Q: The target is a DUF4240 domain-containing protein from Actinomycetes, possibly a single domain of it: MTDTTGNVGRRPTRADEARFWALVESAWESLGAEPAALRRALVERTPGSGDTDLCTVGDWLDPFLDPFLDNLRDLCAQASSQDLADLDRVVERKLYEIDRSDIHEATDGSDDGFLYCRGFIVALGREFYEAVSADPAAAILDAECERMCYFFAHLHRERFGGWPDTGSGISRESASNAAGWRD

The starting design is a 70-residue minibinder: RKKMTLEEAEEFVREVAEKHDIDESNAEVHESSGNVVEISLSDDNGNVLYILFVFKGGDIYLVLYYRVRR

Here is the predicted structure of the unmutated complex.
């Protein structure tokens, strides 16, 4: 919920969220059938229905994460400072919204690792993100994507010399979303 | 990574089918483009299991199997 004064606690627009998720899908498209099949399986599966070690799925996806982020970088080659700030506001919010103790328990026991696990959940796209948000059992253990967590912020600093101003008032740190950590 | 021979992969499909009380003759092979093969096993109630193999470097790897969410 935004601050009643209007500017503090700025949220991403629906258009910016749609743009972000479309960029994620585009960045995955050229990487071929293997990551596509794995991403689809993670979305479609009934959590707990298989006999397969889900850490192994993360290992299979891991070599595709840097190429995915390289593609995402290329897709943003013409992005303005405002574009990158808008996209960073989306990622910031999506990481915050899954900063929850039940998802933490399903992914990783460490503070730093949990942020990176949330980065992985965002990187895999909207459908997986929504599946984990609705049912933490859909998450997979120890799968991390650190580069996703600050991707647009780092790109902004590289191209325009400073951190983007999202105006959000929230933190990406684990346990900063108090509502997600109530007993 | 669970590397397998072709015979081991075929036996794994049979074992999954038996575990879930599905006739292995119901198995359907779905080749994706590239190096991915999916095997579907359907029961009489319309439940579907997928077994996903990756072929890489002349080897067969079991990646996962799962029941499709309804």
């Amino acid at each position: 919920m935004t601050d009643t004064t209007g500017n503090v606690g700025r949220r991403p627009t629906r258009a910016d969220e749609a743009r972000f998720w479309a960029l994620v899908e585009s960045a995955w498209e050229s990487l071929g059938a293997e990551p596509a099949a794995l991403r689809r399986a993670l979305v479609e599966r009934t959590p707990g229905s298989g006999d397969t070690d889900l850490c192994t799925v993360g290992d299979w996806l891991d070599p595709f994460l840097d190429p995915f982020l390289d593609n995402l970088r290329d897709l943003c080659a013409q992005a303005s400072s405002q574009d990158l700030a808008d996209l960073d506001r989306v990622v910031e919010r999506k990481l915050y919204e899954i900063d929850r103790s039940d998802i933490h328990e399903a992914t990783d026991g460490s503070d730093d690792g949990f942020l990176y696990c949330r980065g992985f959940i965002v990187a895999l796209g909207r459908e997986f993100y929504e599946a984990v948000s609705a049912d933490p059992a859909a998450a997979i253990l120890d799968a991390e994507c650190e580069r996703m967590c600050y991707f647009f912020a780092h790109l902004h600093r590289e191209r325009f010399g400073g951190w983007p101003d999202t105006g959000s008032g929230i933190s990406r740190e684990s346990a900063s979303n108090a509502a997600g950590w109530r007993d | 990574r669970k590397k397998m021979t072709l015979e081991e992969a075929e036996e794994f499909v049979r074992e999954v089918a038996e575990k879930h009380d599905i006739d292995e003759s119901n198995a359907e092979v779905h080749e994706s483009s590239g190096n991915v093969v999916e095997i579907s096993l359907s029961d009489d109630n319309g439940n579907v299991l997928y077994i996903l193999f990756v072929f890489k470097g002349g080897d067969i790897y079991l990646v996962l199997y799962y029941r499709v969410r309804r």

Where do they meet?

A: The binder lays its strands against the target's helical residues A33, E34, A37, L38, A41, E44, V57 and W60, and along the target loop running from R45 through D51. Every structure and outcome here is computed, with nothing measured in a lab.

Q: Round 1 mutates the binder from V to L at position 54 and R to V at position 67. What happens?

A: Binder V54 rests against target E34 and W60, while binder R67 hydrogen-bonds through its backbone to target T46 and S49. Predicted affinity falls sharply. The leucine keeps both neighbors and the valine holds target T46, but the S49 bond goes, as do bonds from binder N35 to target E34 and binder R69 to target E44. Neither mutation can be singled out.

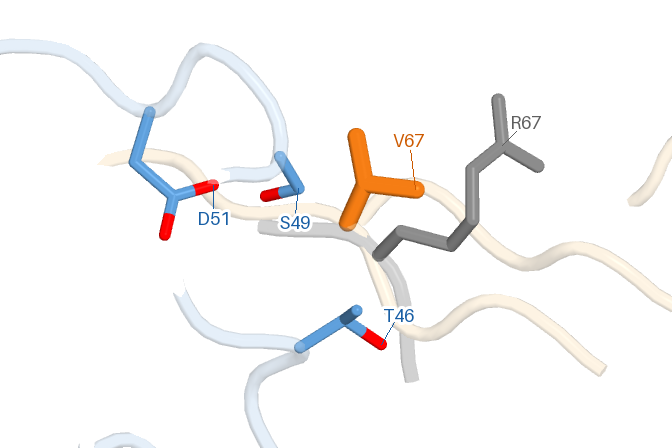
R to V at position 67 near target T46, S49 and D51, with the old side chain gray, the new one orange and target residues blue. Here and below, any dashes link polar atoms that lie close in one sampled model; only those that persist from model to model count as bonds in the text.

Q: Round 2 tries V to I at position 63 and Y to E at position 66.

A: Binder V63 touches target L38 and W60, and binder Y66 lies across target A41, E44 and R45. The pair is predicted to be very damaging, and the binder cannot be placed reliably. Trading a broad ring for a negative charge near target E44 is a plausible cause.

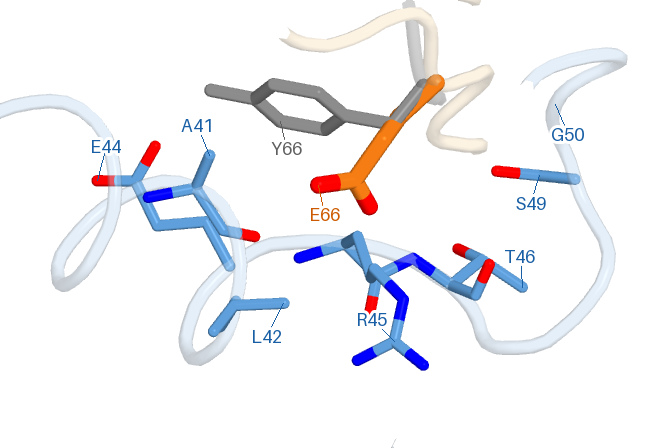
Y to E at position 66, overlaid on the incumbent's pose near target A41, E44 and R45.

Q: What about round 3, R to V at position 1 and V to S at position 54?

A: Both original residues contact target W60, and binder V54 also meets target E34. This is a much poorer predicted binder, with no dependable pose. A small polar serine probably covers the tryptophan poorly, though the shorter side chain at position 1 could matter too.

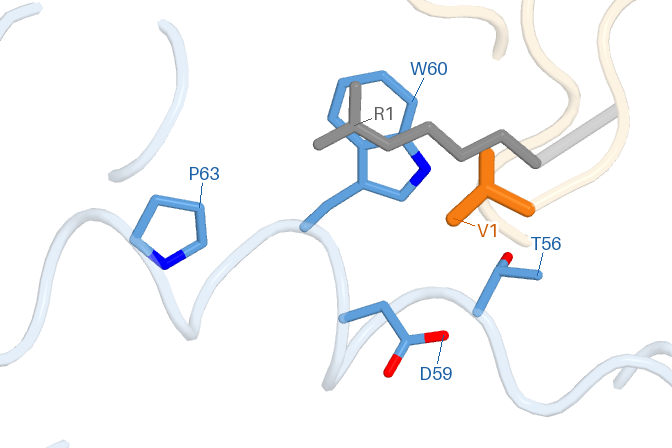
R to V at position 1, near target T56, D59 and W60.

Q: Round 4 brings V to R at position 54 and Y to V at position 61.

A: Binder V54 and Y61 both lean on target W60. The predicted effect is strongly negative, and the placement becomes uncertain. Arginine might pair with target E34, but the mutations also strip nonpolar packing from the tryptophan, which may cost more.

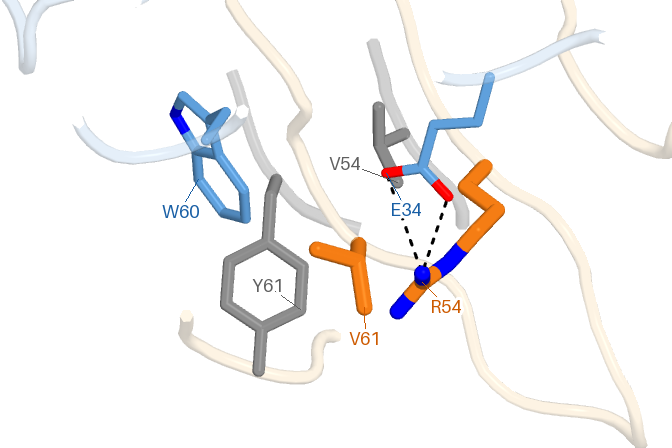
V to R at position 54 and Y to V at position 61, near target E34 and W60.

Q: Round 5 is Y to N at both position 65 and position 66. How does it fare?

A: Binder Y65 covers target G50 and D51, and binder Y66 covers target A41, E44 and R45. Replacing them is expected to hurt badly, and no convincing complex emerges. Asparagine is likely too small to supply the surface these rings offer.

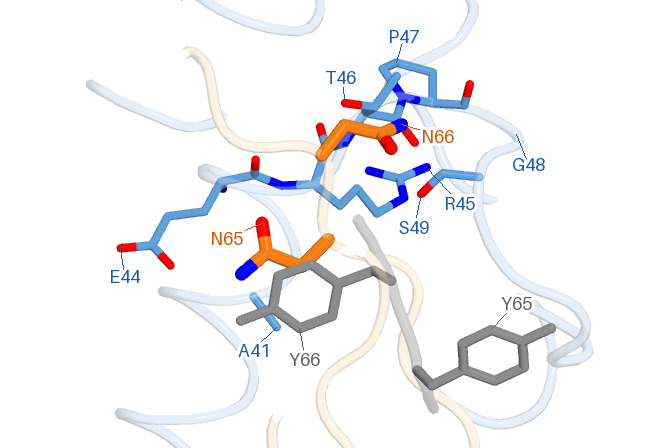
Y to N at positions 65 and 66, overlaid on the incumbent's pose near target A41 and E44 through S49.

Q: In round 6 come V to A at position 36 and V to F at position 63.

A: Binder V36 sits against target A33 and E34, and binder V63 against target L38 and W60. Predicted affinity drops steeply, leaving the pose unresolved. The alanine may leave a gap, or the phenylalanine may crowd its neighbors.

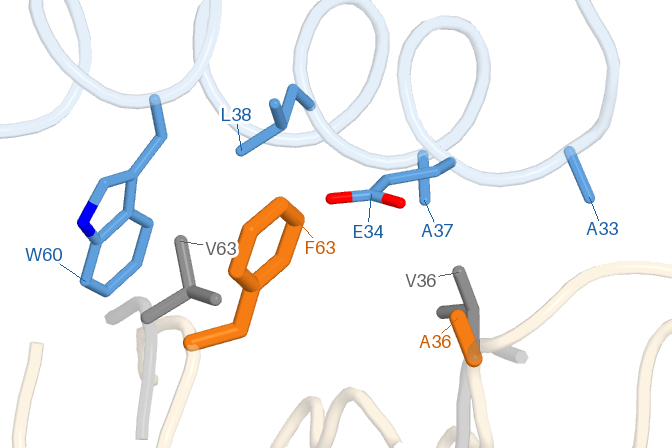
V to A at position 36 and V to F at position 63, near target A33, E34, L38 and W60.

Q: And round 7, L to Y at position 64 and R to K at position 67?

A: Binder L64 contacts target A41 and V57, while binder R67 bonds to the target loop. The variant is a far poorer predicted binder. Yet the tyrosine adds target T52, L54 and a hydrogen bond to R45, and the lysine keeps the backbone bonds. The contacts do not explain the loss.

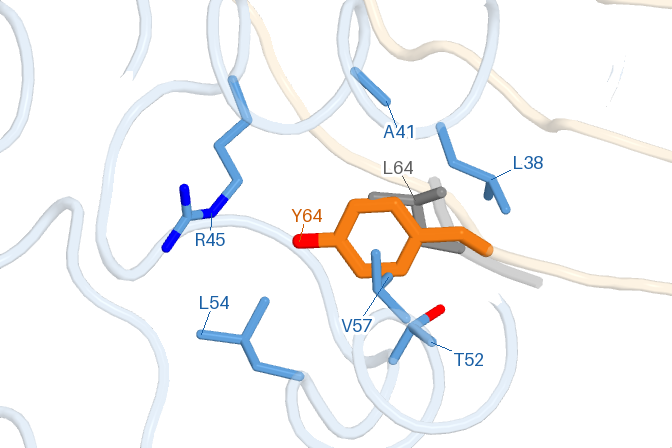
L to Y at position 64, among target A41, R45, T52, L54 and V57.

Q: Round 8 has L to R at position 64 and Y to K at position 66.

A: Binder L64 and Y66 share target A41, and reach target V57 and R45 respectively. The mutations are predicted to be severely damaging, with no trustworthy pose. Two positive charges may be unwelcome between a nonpolar patch and the target's arginine.

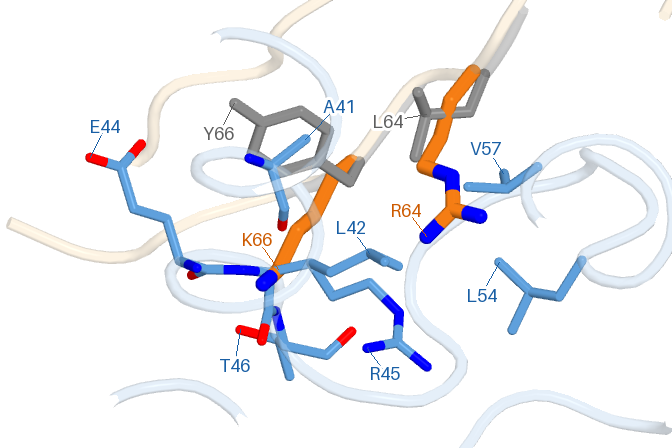
L to R at position 64 and Y to K at position 66, overlaid on the incumbent's pose near target A41, R45 and V57.

Q: What of round 9, L to M at position 52 and Y to I at position 61?

A: Binder L52 touches target A37, and binder Y61 touches target W60. The predicted effect is heavily negative, and the docking is again uncertain. Both replacements are hydrophobic, so shape may matter, perhaps the flat ring at position 61, which round 4 also removes.

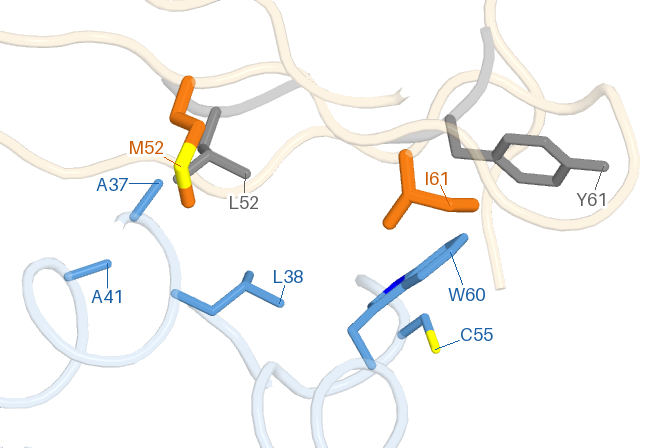
L to M at position 52 and Y to I at position 61, near target A37, L38 and W60.

Q: Round 10 tries L to I at position 64 and R to K at position 69.

A: Binder L64 meets target A41 and V57, and binder R69 bonds to the backbone of target V43, E44 and R45. Predicted affinity rises, making this the incumbent. The isoleucine trades target A41 for T52 and L54 while keeping V57. The lysine drops the bond to target R45, but lies along E44 and R45 and adds a backbone bond to T46. Either may improve the fit, and isoleucine generally suits strands.

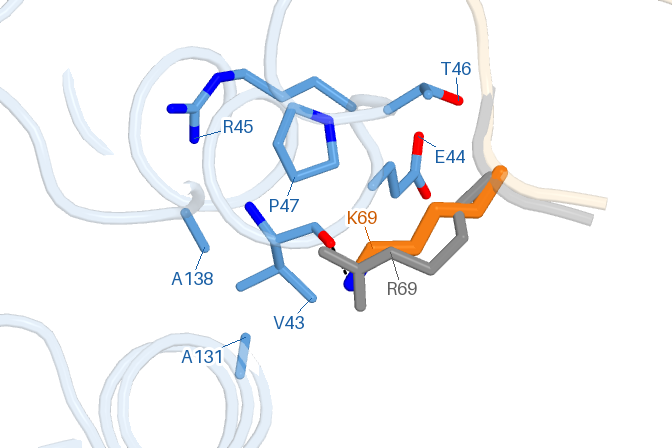
R to K at position 69, beside target V43 through P47.

Q: Round 11 is S to E at position 33 and V to I at position 54.

A: Binder S33 only grazes target A33, and binder V54 contacts target E34 and W60. The pair is predicted to be advantageous and is carried forward. The glutamate reaches target G32 and A33, hydrogen-bonding to the latter's backbone, while the isoleucine keeps the valine's partners. The new bond or fuller packing may outweigh lost contacts with target L38 and T52.

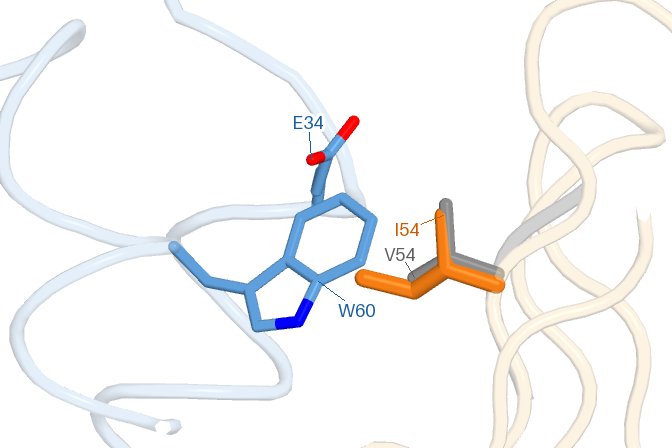
V to I at position 54, beside target E34 and W60.

Q: How about round 12, R to P at position 1 and Y to L at position 66?

A: Binder R1 rests on target W60, and binder Y66 spans target A41, E44 and R45. This is expected to hurt, so the incumbent stays. The proline keeps target W60 and adds T56, but the leucine retains only R45, and nearby contacts with target S49 and G50 are lost. The missing ring is the likelier cause.

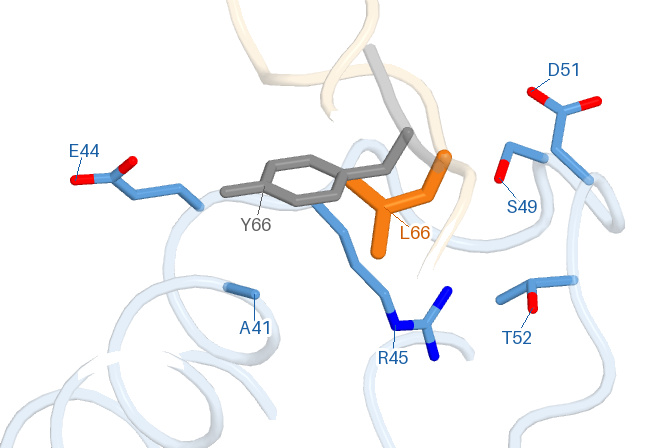
Y to L at position 66, near target A41, E44 and R45.

Q: Round 13 makes R to H at position 1 and K to A at position 56.

A: Both original residues touch target W60, and binder K56 forms a salt bridge with target E34. Predicted affinity falls. The histidine still meets the tryptophan, but the alanine makes no lasting contact, and binder E33 loses its bond to target A33. Removing the charge pair probably loosens this end of the interface.

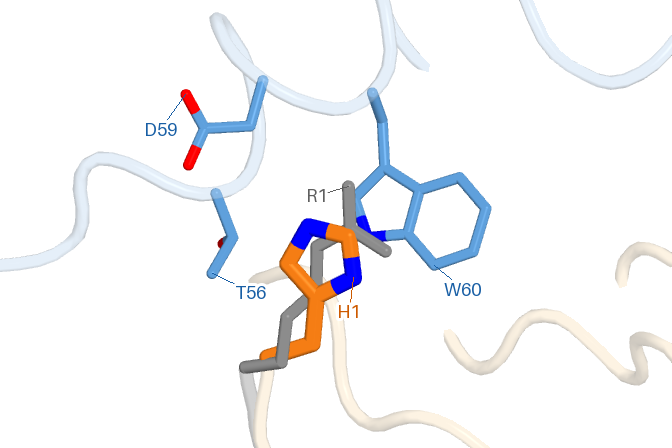
R to H at position 1, near target T56, D59 and W60.

Q: Round 14 pairs Y to N at position 50 with R to V at position 67.

A: Binder Y50 just brushes target E44, and binder R67 holds target T46 and S49. The result is a better predicted binder and becomes the incumbent. The asparagine stays peripheral, the valine preserves the arginine's contacts, and binder Y66 gains a hydrogen bond to target E44. Backbone bonds need no long side chain, so round 1's loss may reflect the accompanying mutation or the different surrounding sequence.

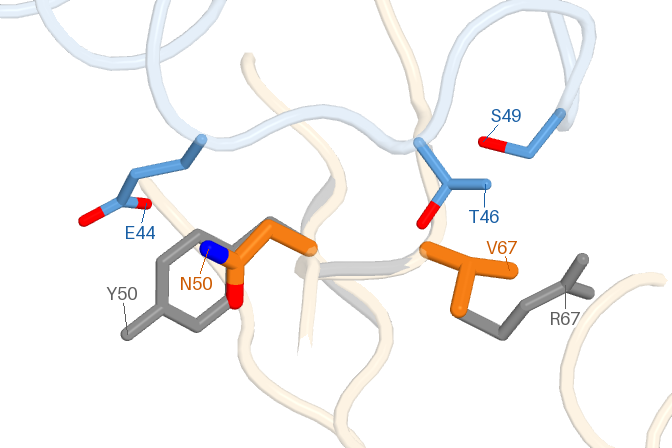
Y to N at position 50 and R to V at position 67, near target E44, T46 and S49.

Q: And round 15, N to R at position 47 and I to L at position 54?

A: Binder N47 has no stable contact with the target, while binder I54 touches target E34 and W60. The mutations are predicted to be tolerated, with little change, and are not kept. The arginine also stays clear of the target, and the leucine appears to fill the same role as isoleucine.

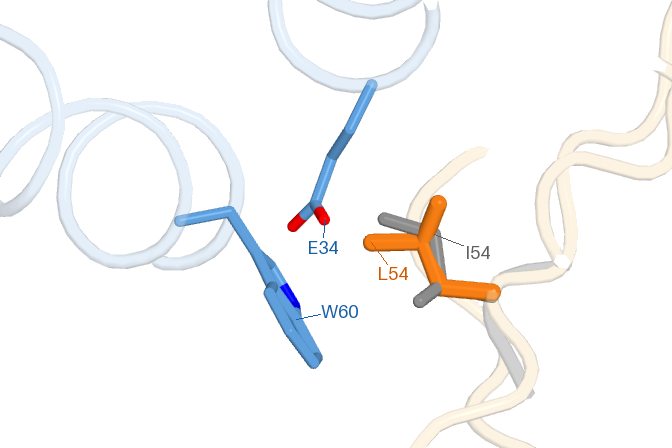
I to L at position 54, beside target E34 and W60.

Q: Round 16 combines V to I at position 48 with I to L at position 54.

A: Binder V48 makes no regular contact, and binder I54 sits as before. The predicted effect is strongly negative. The new residues match the old in their contacts, but binder K69 lets go of target V43 and E44. Since round 15 tolerates the leucine, suspicion falls on position 48, perhaps through the binder's own packing.

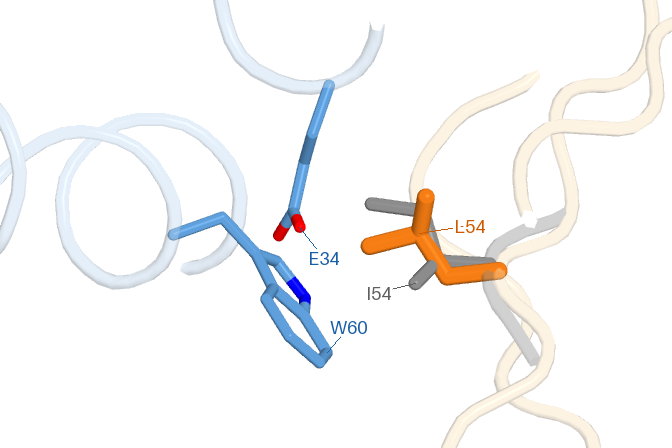
I to L at position 54, with target E34 and W60 alongside.

Q: What does round 17 do, with D to A at position 43 and L to V at position 49?

A: Neither binder residue touches the target consistently. Predicted affinity is about unchanged, and the incumbent stays. The replacements also remain off the interface. Binder Y66 and K69 lose their bonds to target E44 and K69 its bond to V43, so such losses alone probably do not explain round 16.

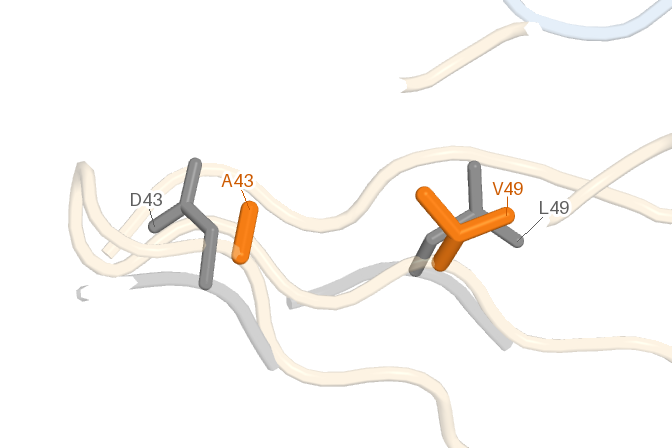
D to A at position 43 and L to V at position 49, with no target residue close enough to draw.

Q: Which design is best overall?

A: The one from round 14, a far better predicted binder than the start, with a confidently modelled interface. It carries binder E33, N50, I54, I64, V67 and K69: RKKMTLEEAEEFVREVAEKHDIDESNAEVHESEGNVVEISLSDDNGNVLNILFIFKGGDIYLVIYYVVKR

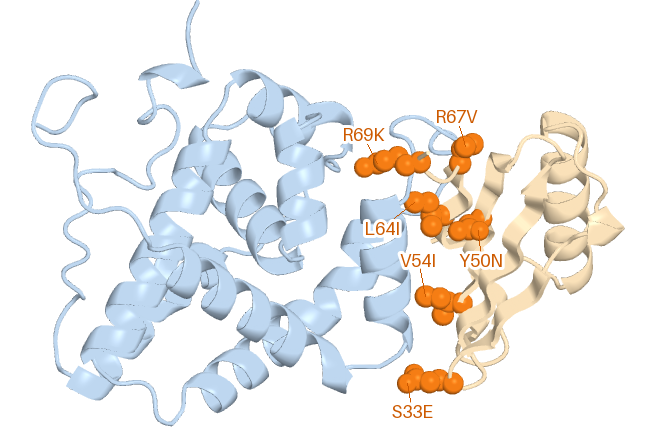
The final complex, with the target pale blue, the binder pale orange and side chains that differ from the start as orange spheres.

Q: What does this target want from a binder?

A: The predictions favor nonpolar cover for target W60, with isoleucine at binder position 54, tyrosine at 61 and valine at 63, plus lysine at 56 to pair with target E34. Binder V36 and L52 cover the adjoining helix, and binder E33 bonds to the backbone of target A33.

Along the target loop, they favor isoleucine at binder position 64 against target L54 and V57, tyrosines at 65 and 66, and backbone hydrogen bonds from 67 and 69, where valine and lysine serve.

They disfavor polar or charged residues at 54, bulky ones at 63 and 64, and losing the tyrosines or the salt bridge. Even position 48, off the interface, calls for care. Because the mutations come in pairs, each single-position preference remains an inference.